The site on this bacterial ACT domain-containing protein posed a problem of mixed chemistry. Its strands and adjoining loops placed hydrophobic side chains beside hydroxyl and charged groups, so a binder had to cover nonpolar surface while compensating polar groups for the water they lost.

Target sequence: MMIRQISVFVENKSGRLFSLTNTLAEKGIDLLALSLADTAKYGILRMIVSDPDSALKIIQDASFTASETPVLGVEVADEPGGLAKVLHMFKEHGISVEYLYSFVRTAGENAMIIFRVEDVEKAGGLLSEAGFKLITEEMI

Starting minibinder, 87 residues: GRIVRIEVEVEEDDDELDEMVEALVEFFRDRYGKYVRQIKKVLKRVTKYKETKKKEGNVTVYYKKKGNKVNIIIDIFVDENDEDSNN

The predicted pose of the binder on its target:
Amino acid sequence: MMIRQISVFVENKSGRLFSLTNTLAEKGIDLLALSLADTAKYGILRMIVSDPDSALKIIQDASFTASETPVLGVEVADEPGGLAKVLHMFKEHGISVEYLYSFVRTAGENAMIIFRVEDVEKAGGLLSEAGFKLITEEMI
Amino acid sequence: GRIVRIEVEVEEDDDELDEMVEALVEFFRDRYGKYVRQIKKVLKRVTKYKETKKKEGNVTVYYKKKGNKVNIIIDIFVDENDEDSNN
Repeated sequence: MMIRQISVFVENKSGRLFSLTNTLAEKGIDLLALSLADTAKYGILRMIVSDPDSALKIIQDASFTASETPVLGVEVADEPGGLAKVLHMFKEHGISVEYLYSFVRTAGENAMIIFRVEDVEKAGGLLSEAGFKLITEEMI
Repeated sequence: GRIVRIEVEVEEDDDELDEMVEALVEFFRDRYGKYVRQIKKVLKRVTKYKETKKKEGNVTVYYKKKGNKVNIIIDIFVDENDEDSNN
């Protein structure tokens, strides 16, 4: 099952990220996971949010360039090698991980990891068959 | 099909253009991964040679000077079956 990620192309200028995140917060959009990939002057803000449809509209109305990307959410055991088991499965089946990041509210129990892969359906099916717990939009 | 258009304004400076291209390629990888190689190729050519327009396959890039800045427009013609879908 896929999770909807929002990707935003942003300038690394003072106030731009604060303005965007503040506007989302004021509109009641919860930021559940964040990742910023940047250069000195530009970045891609990747987000998992409580209401992707509303968030995307708010972001686009603020004249940011944004898109929606399907990603895979996986619950990973909070023990040595938990993440490595998932990555090993992907390597064995020829699945490249383009990037990953965790949820902001990671508890001390199990980690919740977002994976960006080319074939979310294949990756999700493999992990589900292997007994990993996939994170659904209903759970977040 | 439909056309997806992305517009970016940037300083006309080689280092700024290179950084913008790097970031845009990563942005397109998130959703338009099928077209990323074409986008990267065209963007790099247009920004290096400052060509007004370059089309390759489904990707067209415009380079429009505005004083000390440039407006870069990327048009991607996306087949209906190529969209990332949540169906």

All structures and binding outcomes described here were computed, and none was measured. Each variant was compared with its parent, the best design up to that point. All substitutions were in the binder.

## Variant 1: E16D+R31W

E16D+R31W ranked worse than the starting design, which remained the parent. The substitutions shortened an acidic side chain and replaced a cation with a bulky aromatic ring, both in the first helix. Neither design could be placed reliably on the target, so contacts offered no explanation.

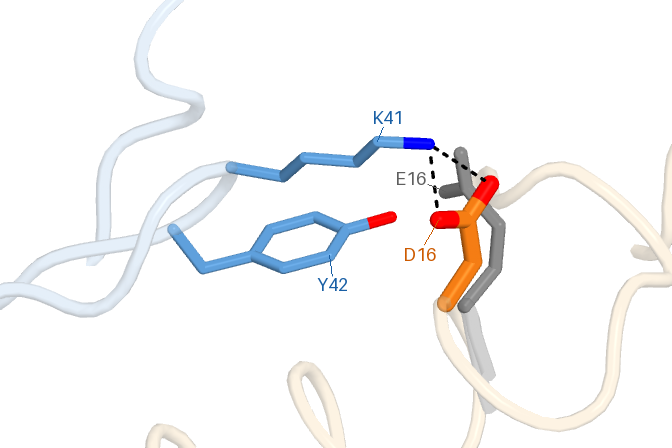
E16D near target Lys41 and Tyr42, with the old side chain in gray, the new one in orange and target residues in blue. The close-ups each come from a single predicted structure, whose polar contacts are dashed; the description keeps to bonds found in a majority of the models.

## Variant 2: V10P+A23T

V10P+A23T scored far above the starting design and became the parent. A defined pose emerged, with Thr23 of the first helix against target Phe9, Tyr42, Gly43 and Ile44, while loop residue Pro10 only grazed target Tyr42. Threonine may have filled space that alanine left empty, and proline may have stiffened the loop, but their effects were not separated.

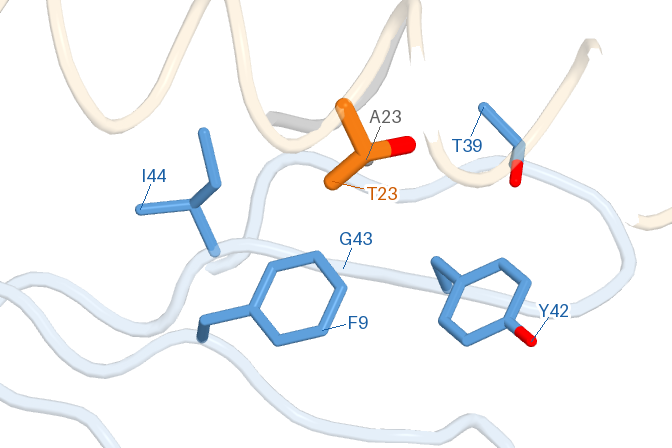
A23T with target Phe9, Thr39, Tyr42, Gly43 and Ile44.

## Variant 3: E12A

E12A was predicted to be strongly beneficial and was carried forward. Loop residue Glu12 had made no lasting target contact, and Ala12 merely brushed target Tyr42. Nearby, however, binder Glu11 gained a backbone hydrogen bond to target Glu11 and a salt bridge to Lys13, and binder Glu7 gained a backbone hydrogen bond to target Thr65. Binder Ile6 and Glu16 loosened from target Thr65 and Tyr42, respectively. The benefit was therefore probably indirect, arising from how the loop settled.

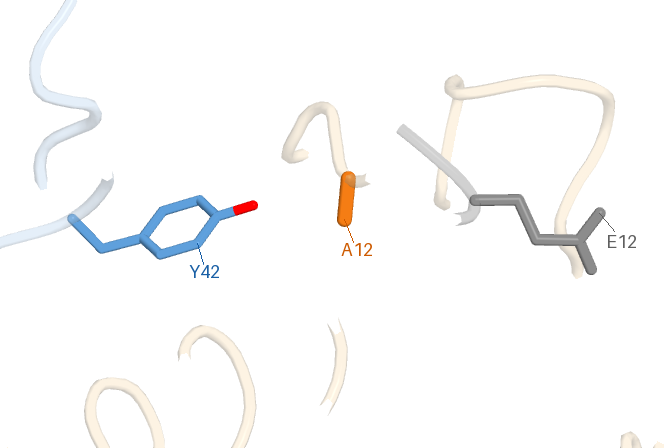
E12A beside target Tyr42, with the old binder laid onto the new pose.

## Variant 4: A12L+D30Q

A12L+D30Q ranked far worse than the parent and gave no reliable pose. In the parent, Asp30 of the first helix had formed a salt bridge with target Arg46 and hydrogen bonds with Ser7 and Tyr99. Neutral glutamine could not supply that charge, although the bulkier loop residue at position 12 may also have contributed.

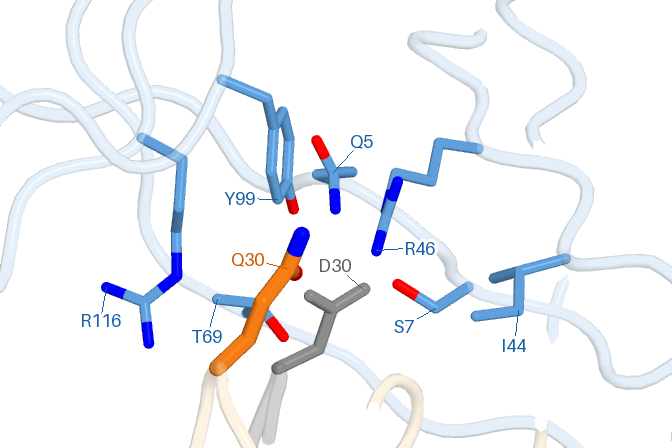
D30Q laid onto the parent's pose, near target Ser7, Arg46, Tyr99 and Arg116.

## Variant 5: F27L+R31N

F27L+R31N was predicted to be strongly deleterious, and the binder's placement became uncertain. Phe27 of the first helix had covered target Ser7 to Phe9, Ile44 and Thr65 to Ser67. Binder Arg31 had rested against target Ser67 and Glu68, hydrogen bonding to the latter's backbone. Both replacements were smaller, and either could have left its patch out of reach.

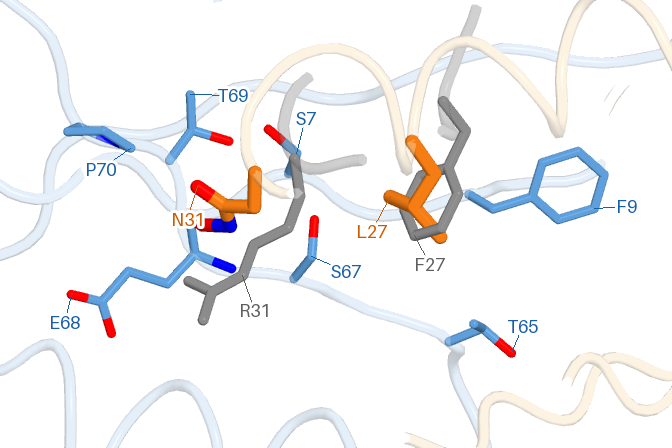
F27L+R31N with target Ser7, Phe9, Thr65, Ser67 and Glu68.

## Variant 6: T23A+D30E

T23A+D30E scored below the parent. Ala23 still met target Phe9 and Tyr42 but no longer reached Gly43. Glu30 kept the salt bridge to target Arg46 and added a hydrogen bond to Gln5, while losing its packing against Ser7 and backbone bond to Thr69. Reduced bulk at 23 or excess length at 30 could have loosened the fit.

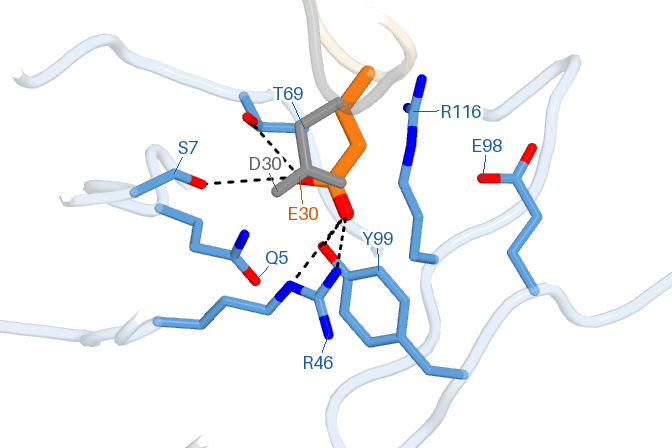
D30E among target Gln5, Ser7, Arg46, Thr69 and Tyr99.

## Variant 7: D30V

D30V alone ranked far worse, leaving no dependable pose. Valine offered neither charge for target Arg46 nor side-chain acceptors for Ser7 and Tyr99. This single substitution established the importance of Asp30 in the model, most likely as an anchor in that polar cluster.

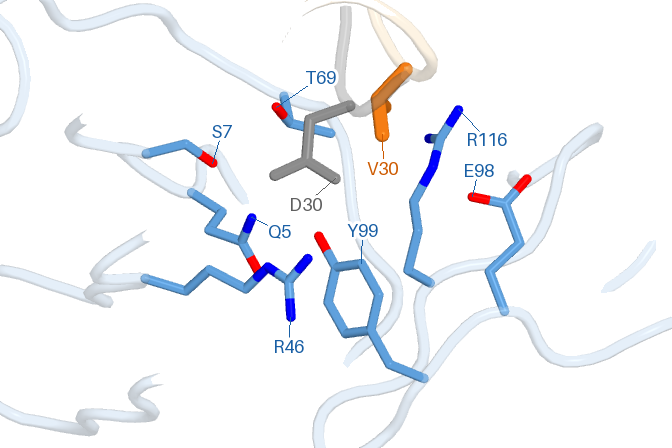
D30V facing target Ser7, Arg46, Tyr99 and Arg116.

## Variant 8: F27H

F27H scored far below the parent. His27 retained the contacts of phenylalanine except that with target Ser67, while binder Asp30 lost its packing against target Ser7 and approached the like charge of Glu98. A smaller, more polar ring probably suited target Phe9 and Ile44 poorly and unsettled the neighboring network.

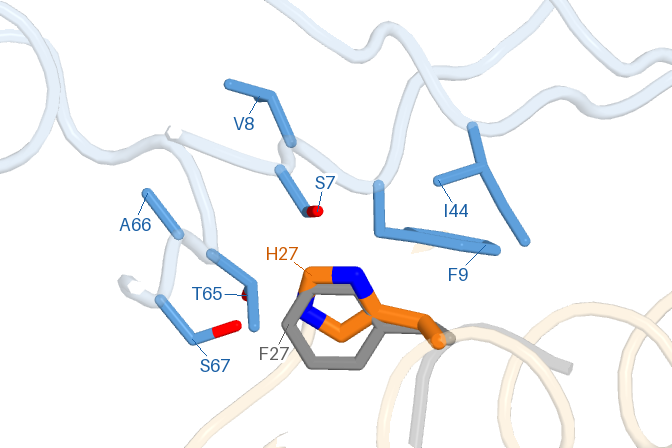
F27H against target Ser7, Phe9, Ile44 and Ser67.

## Variant 9: A12V+L24I

A large deleterious effect was predicted for A12V+L24I. Val12 lost alanine's faint contact with target Tyr42, and Ile24 in the first helix lay against target Phe9 as leucine had. These small differences did not explain the drop. Branching near the backbone might have strained either the loop or the helix.

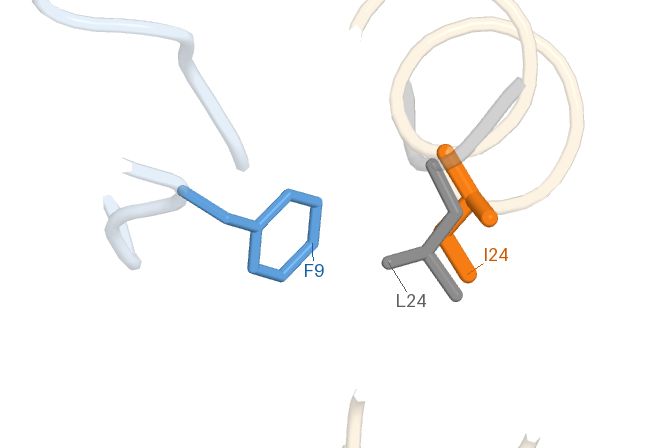
L24I beside target Phe9.

## Variant 10: V8L+E11D

V8L+E11D ranked far worse. Leu8, in the first strand, kept target Phe9 and also reached Thr65, but binder Glu7 lost its backbone bond to that threonine. Asp11 lost the salt bridge to target Lys13 and the backbone bonds to target Glu11 and Tyr42. The shorter acid may have disengaged the loop, or the larger leucine may have displaced the strand.

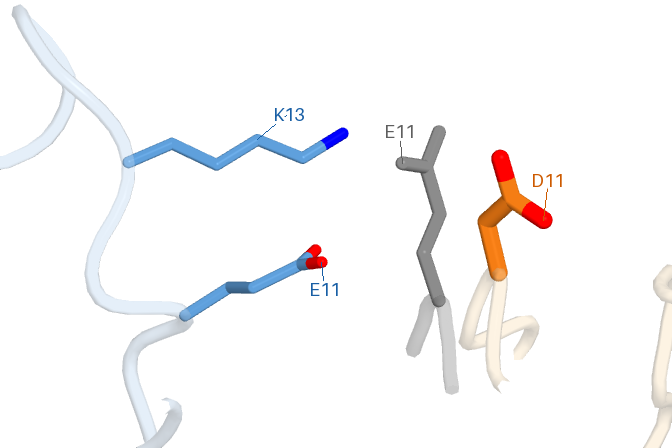
Binder E11D with target Glu11 and Lys13.

## Variant 11: E7D+R31P

E7D+R31P was predicted to be strongly deleterious. Asp7 lost the first strand's backbone bond to target Thr65, and Pro31 stayed against target Ser67 but lost Glu68. Binder Glu11 also gave up its backbone bonds, although binder Ile6 and Glu16 regained earlier contacts. Proline lacks an amide hydrogen and may have distorted the helix, but its effect was not isolated.

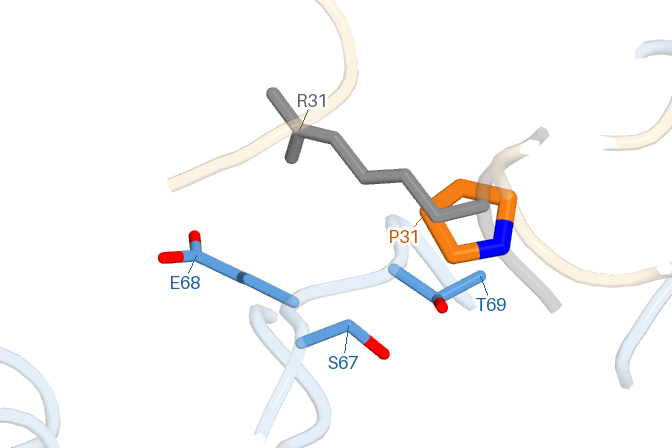
R31P near target Ser67, Glu68 and Thr69.

## Variant 12: E16D

E16D was predicted to be neutral and was not retained. Asp16 preserved both the packing and the salt bridge with target Lys41, whose flexible side chain presumably accommodated either acid. This hinted that R31W had caused the decline in variant 1, though the parent differed.

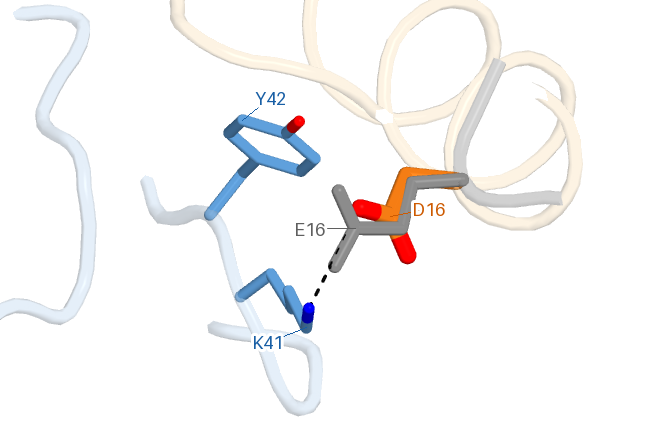
E16D alongside target Lys41 and Tyr42.

## Variant 13: E11N+M20L

E11N+M20L scored below the parent. Asn11 kept the backbone bonds and replaced a like-charge approach to target Glu11 with a hydrogen bond, but forfeited the salt bridge to Lys13. In the first helix, Leu20 retained target Tyr42 and added Phe9, which binder Val8 ceased to contact. Either the lost charge pair or the repacking could have outweighed the gains.

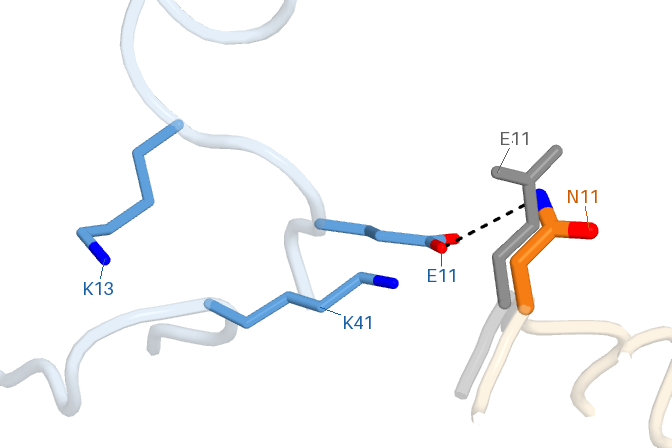
Binder E11N with target Glu11, Lys13 and Lys41.

## Variant 14: E7Y+L24W

E7Y+L24W ranked far worse and could not be positioned with confidence. Glu7 had bonded to target Thr65 through the backbone, and Leu24 had rested on target Phe9. Tryptophan was plausibly too large for the latter space, though a contribution from tyrosine could not be excluded.

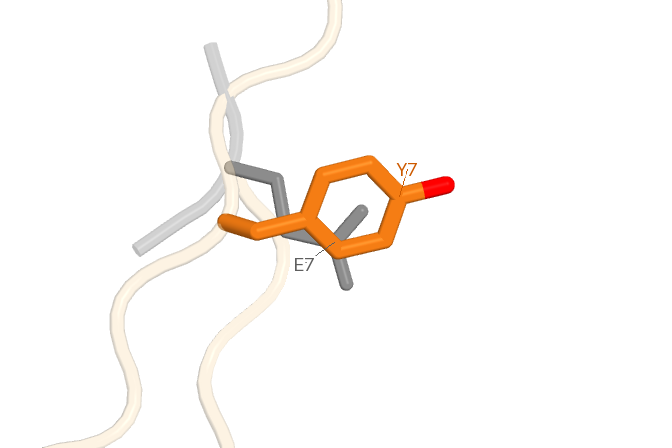
E7Y, with no target residue close enough to be drawn.

## Variant 15: F27L

F27L by itself scored far below the parent. Leu27 gained a backbone bond to target Ser67 but lost Phe9 and Ala66. Binder Asp30 exchanged target Ser7 and Arg46 for new interactions with Thr69 and Arg116, close to acidic Glu98. Together with F27H, this suggested that the position needed a large nonpolar ring, since neither hydrophobicity nor aromaticity alone sufficed.

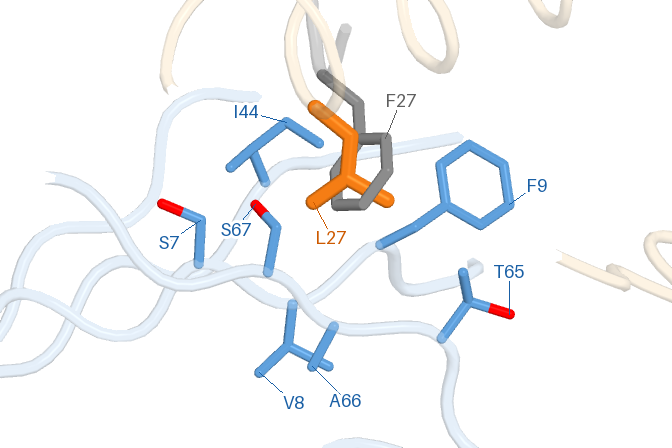
F27L against target Phe9, Ile44, Ala66 and Ser67.

## Variant 16: I6F

I6F ranked better and became the parent. Ile6, in the first strand, had only skimmed target Thr65, whereas Phe6 lay against both Thr65 and Ser67. Binder Pro10 and Arg31 also gained packing with target Glu11 and Thr69, respectively. The ring's longer reach probably closed a gap at this edge of the interface.

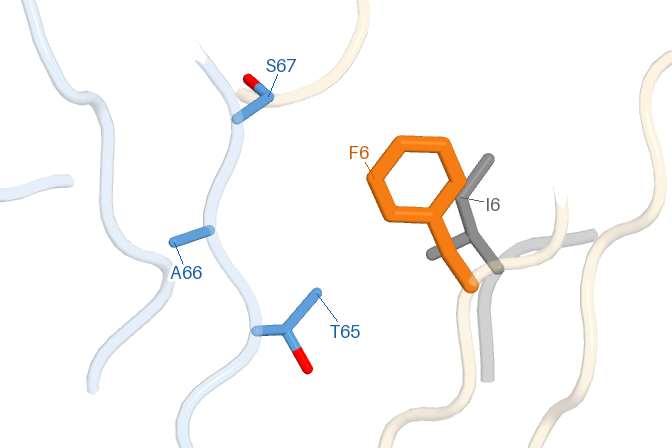
I6F beside target Thr65, Ala66 and Ser67.

## Variant 17: E7P+T23V

E7P+T23V was predicted to be beneficial, and both substitutions were carried forward. Pro7 preserved the backbone bond to target Thr65. Val23 kept target Phe9, Tyr42 and Gly43 and added Thr39 and Ile44. Exchanging a hydroxyl for a methyl group plausibly suited this largely nonpolar pocket, and proline may have restrained the strand, but neither was tested alone.

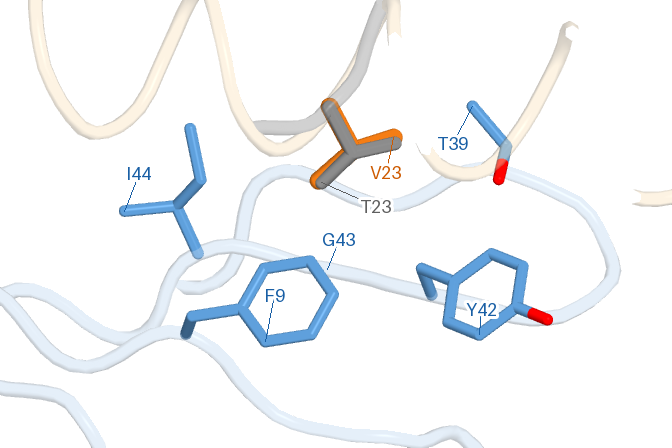
T23V among target Phe9, Thr39, Tyr42, Gly43 and Ile44.

## Variant 18: L24V+D30V

L24V+D30V scored far below the new parent. Val24 still met target Phe9, but Val30 retained only target Arg116, losing Gln5, Ser7, Arg46, Thr69 and Tyr99. Binder Phe27 also lost target Ile44, and a new salt bridge from binder Arg29 to target Glu98 did not compensate. Given variant 7, D30V was the likely main cause.

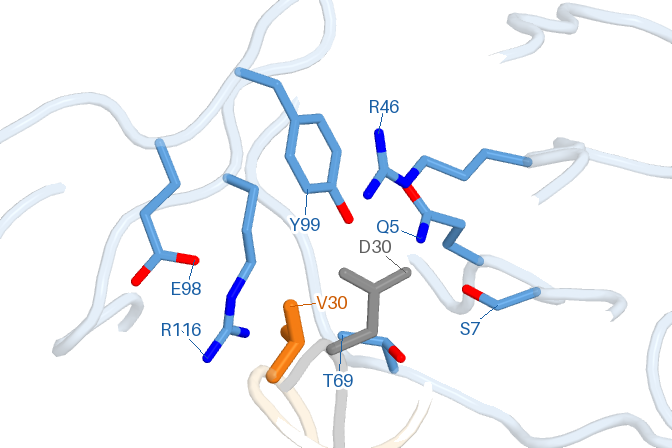
D30V with target Gln5, Ser7, Arg46, Tyr99 and Arg116.

## Variant 19: V8H

V8H ranked worse than the parent. His8 stayed against target Phe9 and traded valine's packing against Thr65 for a hydrogen bond. Binder Phe6 and Pro10 lost their packing with target Thr65 and Glu11, respectively, suggesting that the larger polar side chain disturbed its neighbors.

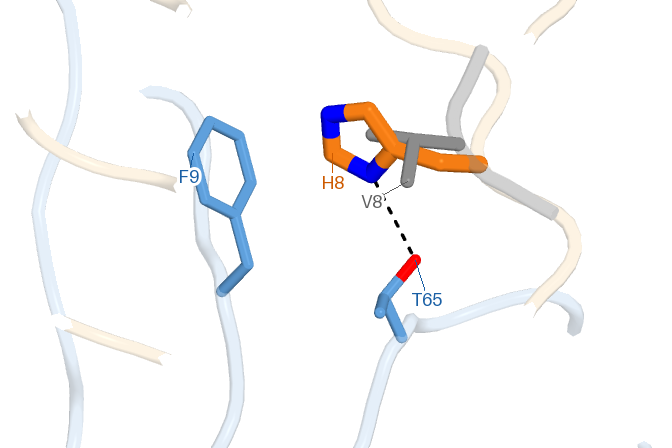
V8H near target Phe9 and Thr65.

## Final design and target preferences

Variant 17 was the best design overall and ranked far better than the start, with a confidently predicted interface. Its net substitutions were I6F+E7P+V10P+E12A+A23V.

Final sequence: GRIVRFPVEPEADDDELDEMVEVLVEFFRDRYGKYVRQIKKVLKRVTKYKETKKKEGNVTVYYKKKGNKVNIIIDIFVDENDEDSNN

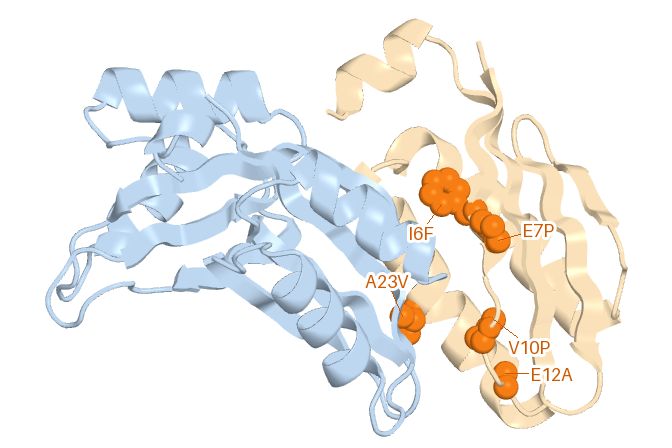
The final complex, with the target in pale blue, the binder in pale orange and side chains that differ from the start as orange spheres.

The predictions favored a binder helix that matched both chemistries of the site. Phe27 supplied a large nonpolar ring over target Phe9 and Ile44, while Asp30 presented a short carboxylate to target Arg46, Gln5, Ser7 and Tyr99. A compact valine at binder position 23, flanked by Met20 and Leu24, covered the region of target Phe9 and Tyr42. Either acid at position 16 paired with target Lys41, and binder Glu19, which was never varied, hydrogen bonded to the same target loop.

Outside the helix, the favored binder had an aromatic ring at position 6, a small hydrophobe at 8, glutamate at 11 to reach target Lys13, and alanine at 12. Prolines at 7 and 10, like valine at 23, were supported only by paired substitutions.

The predictions most directly disfavored leucine or histidine at binder position 27, valine at 30 and histidine at 8. Paired substitutions also argued, less firmly, against shortening or neutralizing binder Glu11, enlarging Ala12, reshaping Leu24 and replacing Arg31.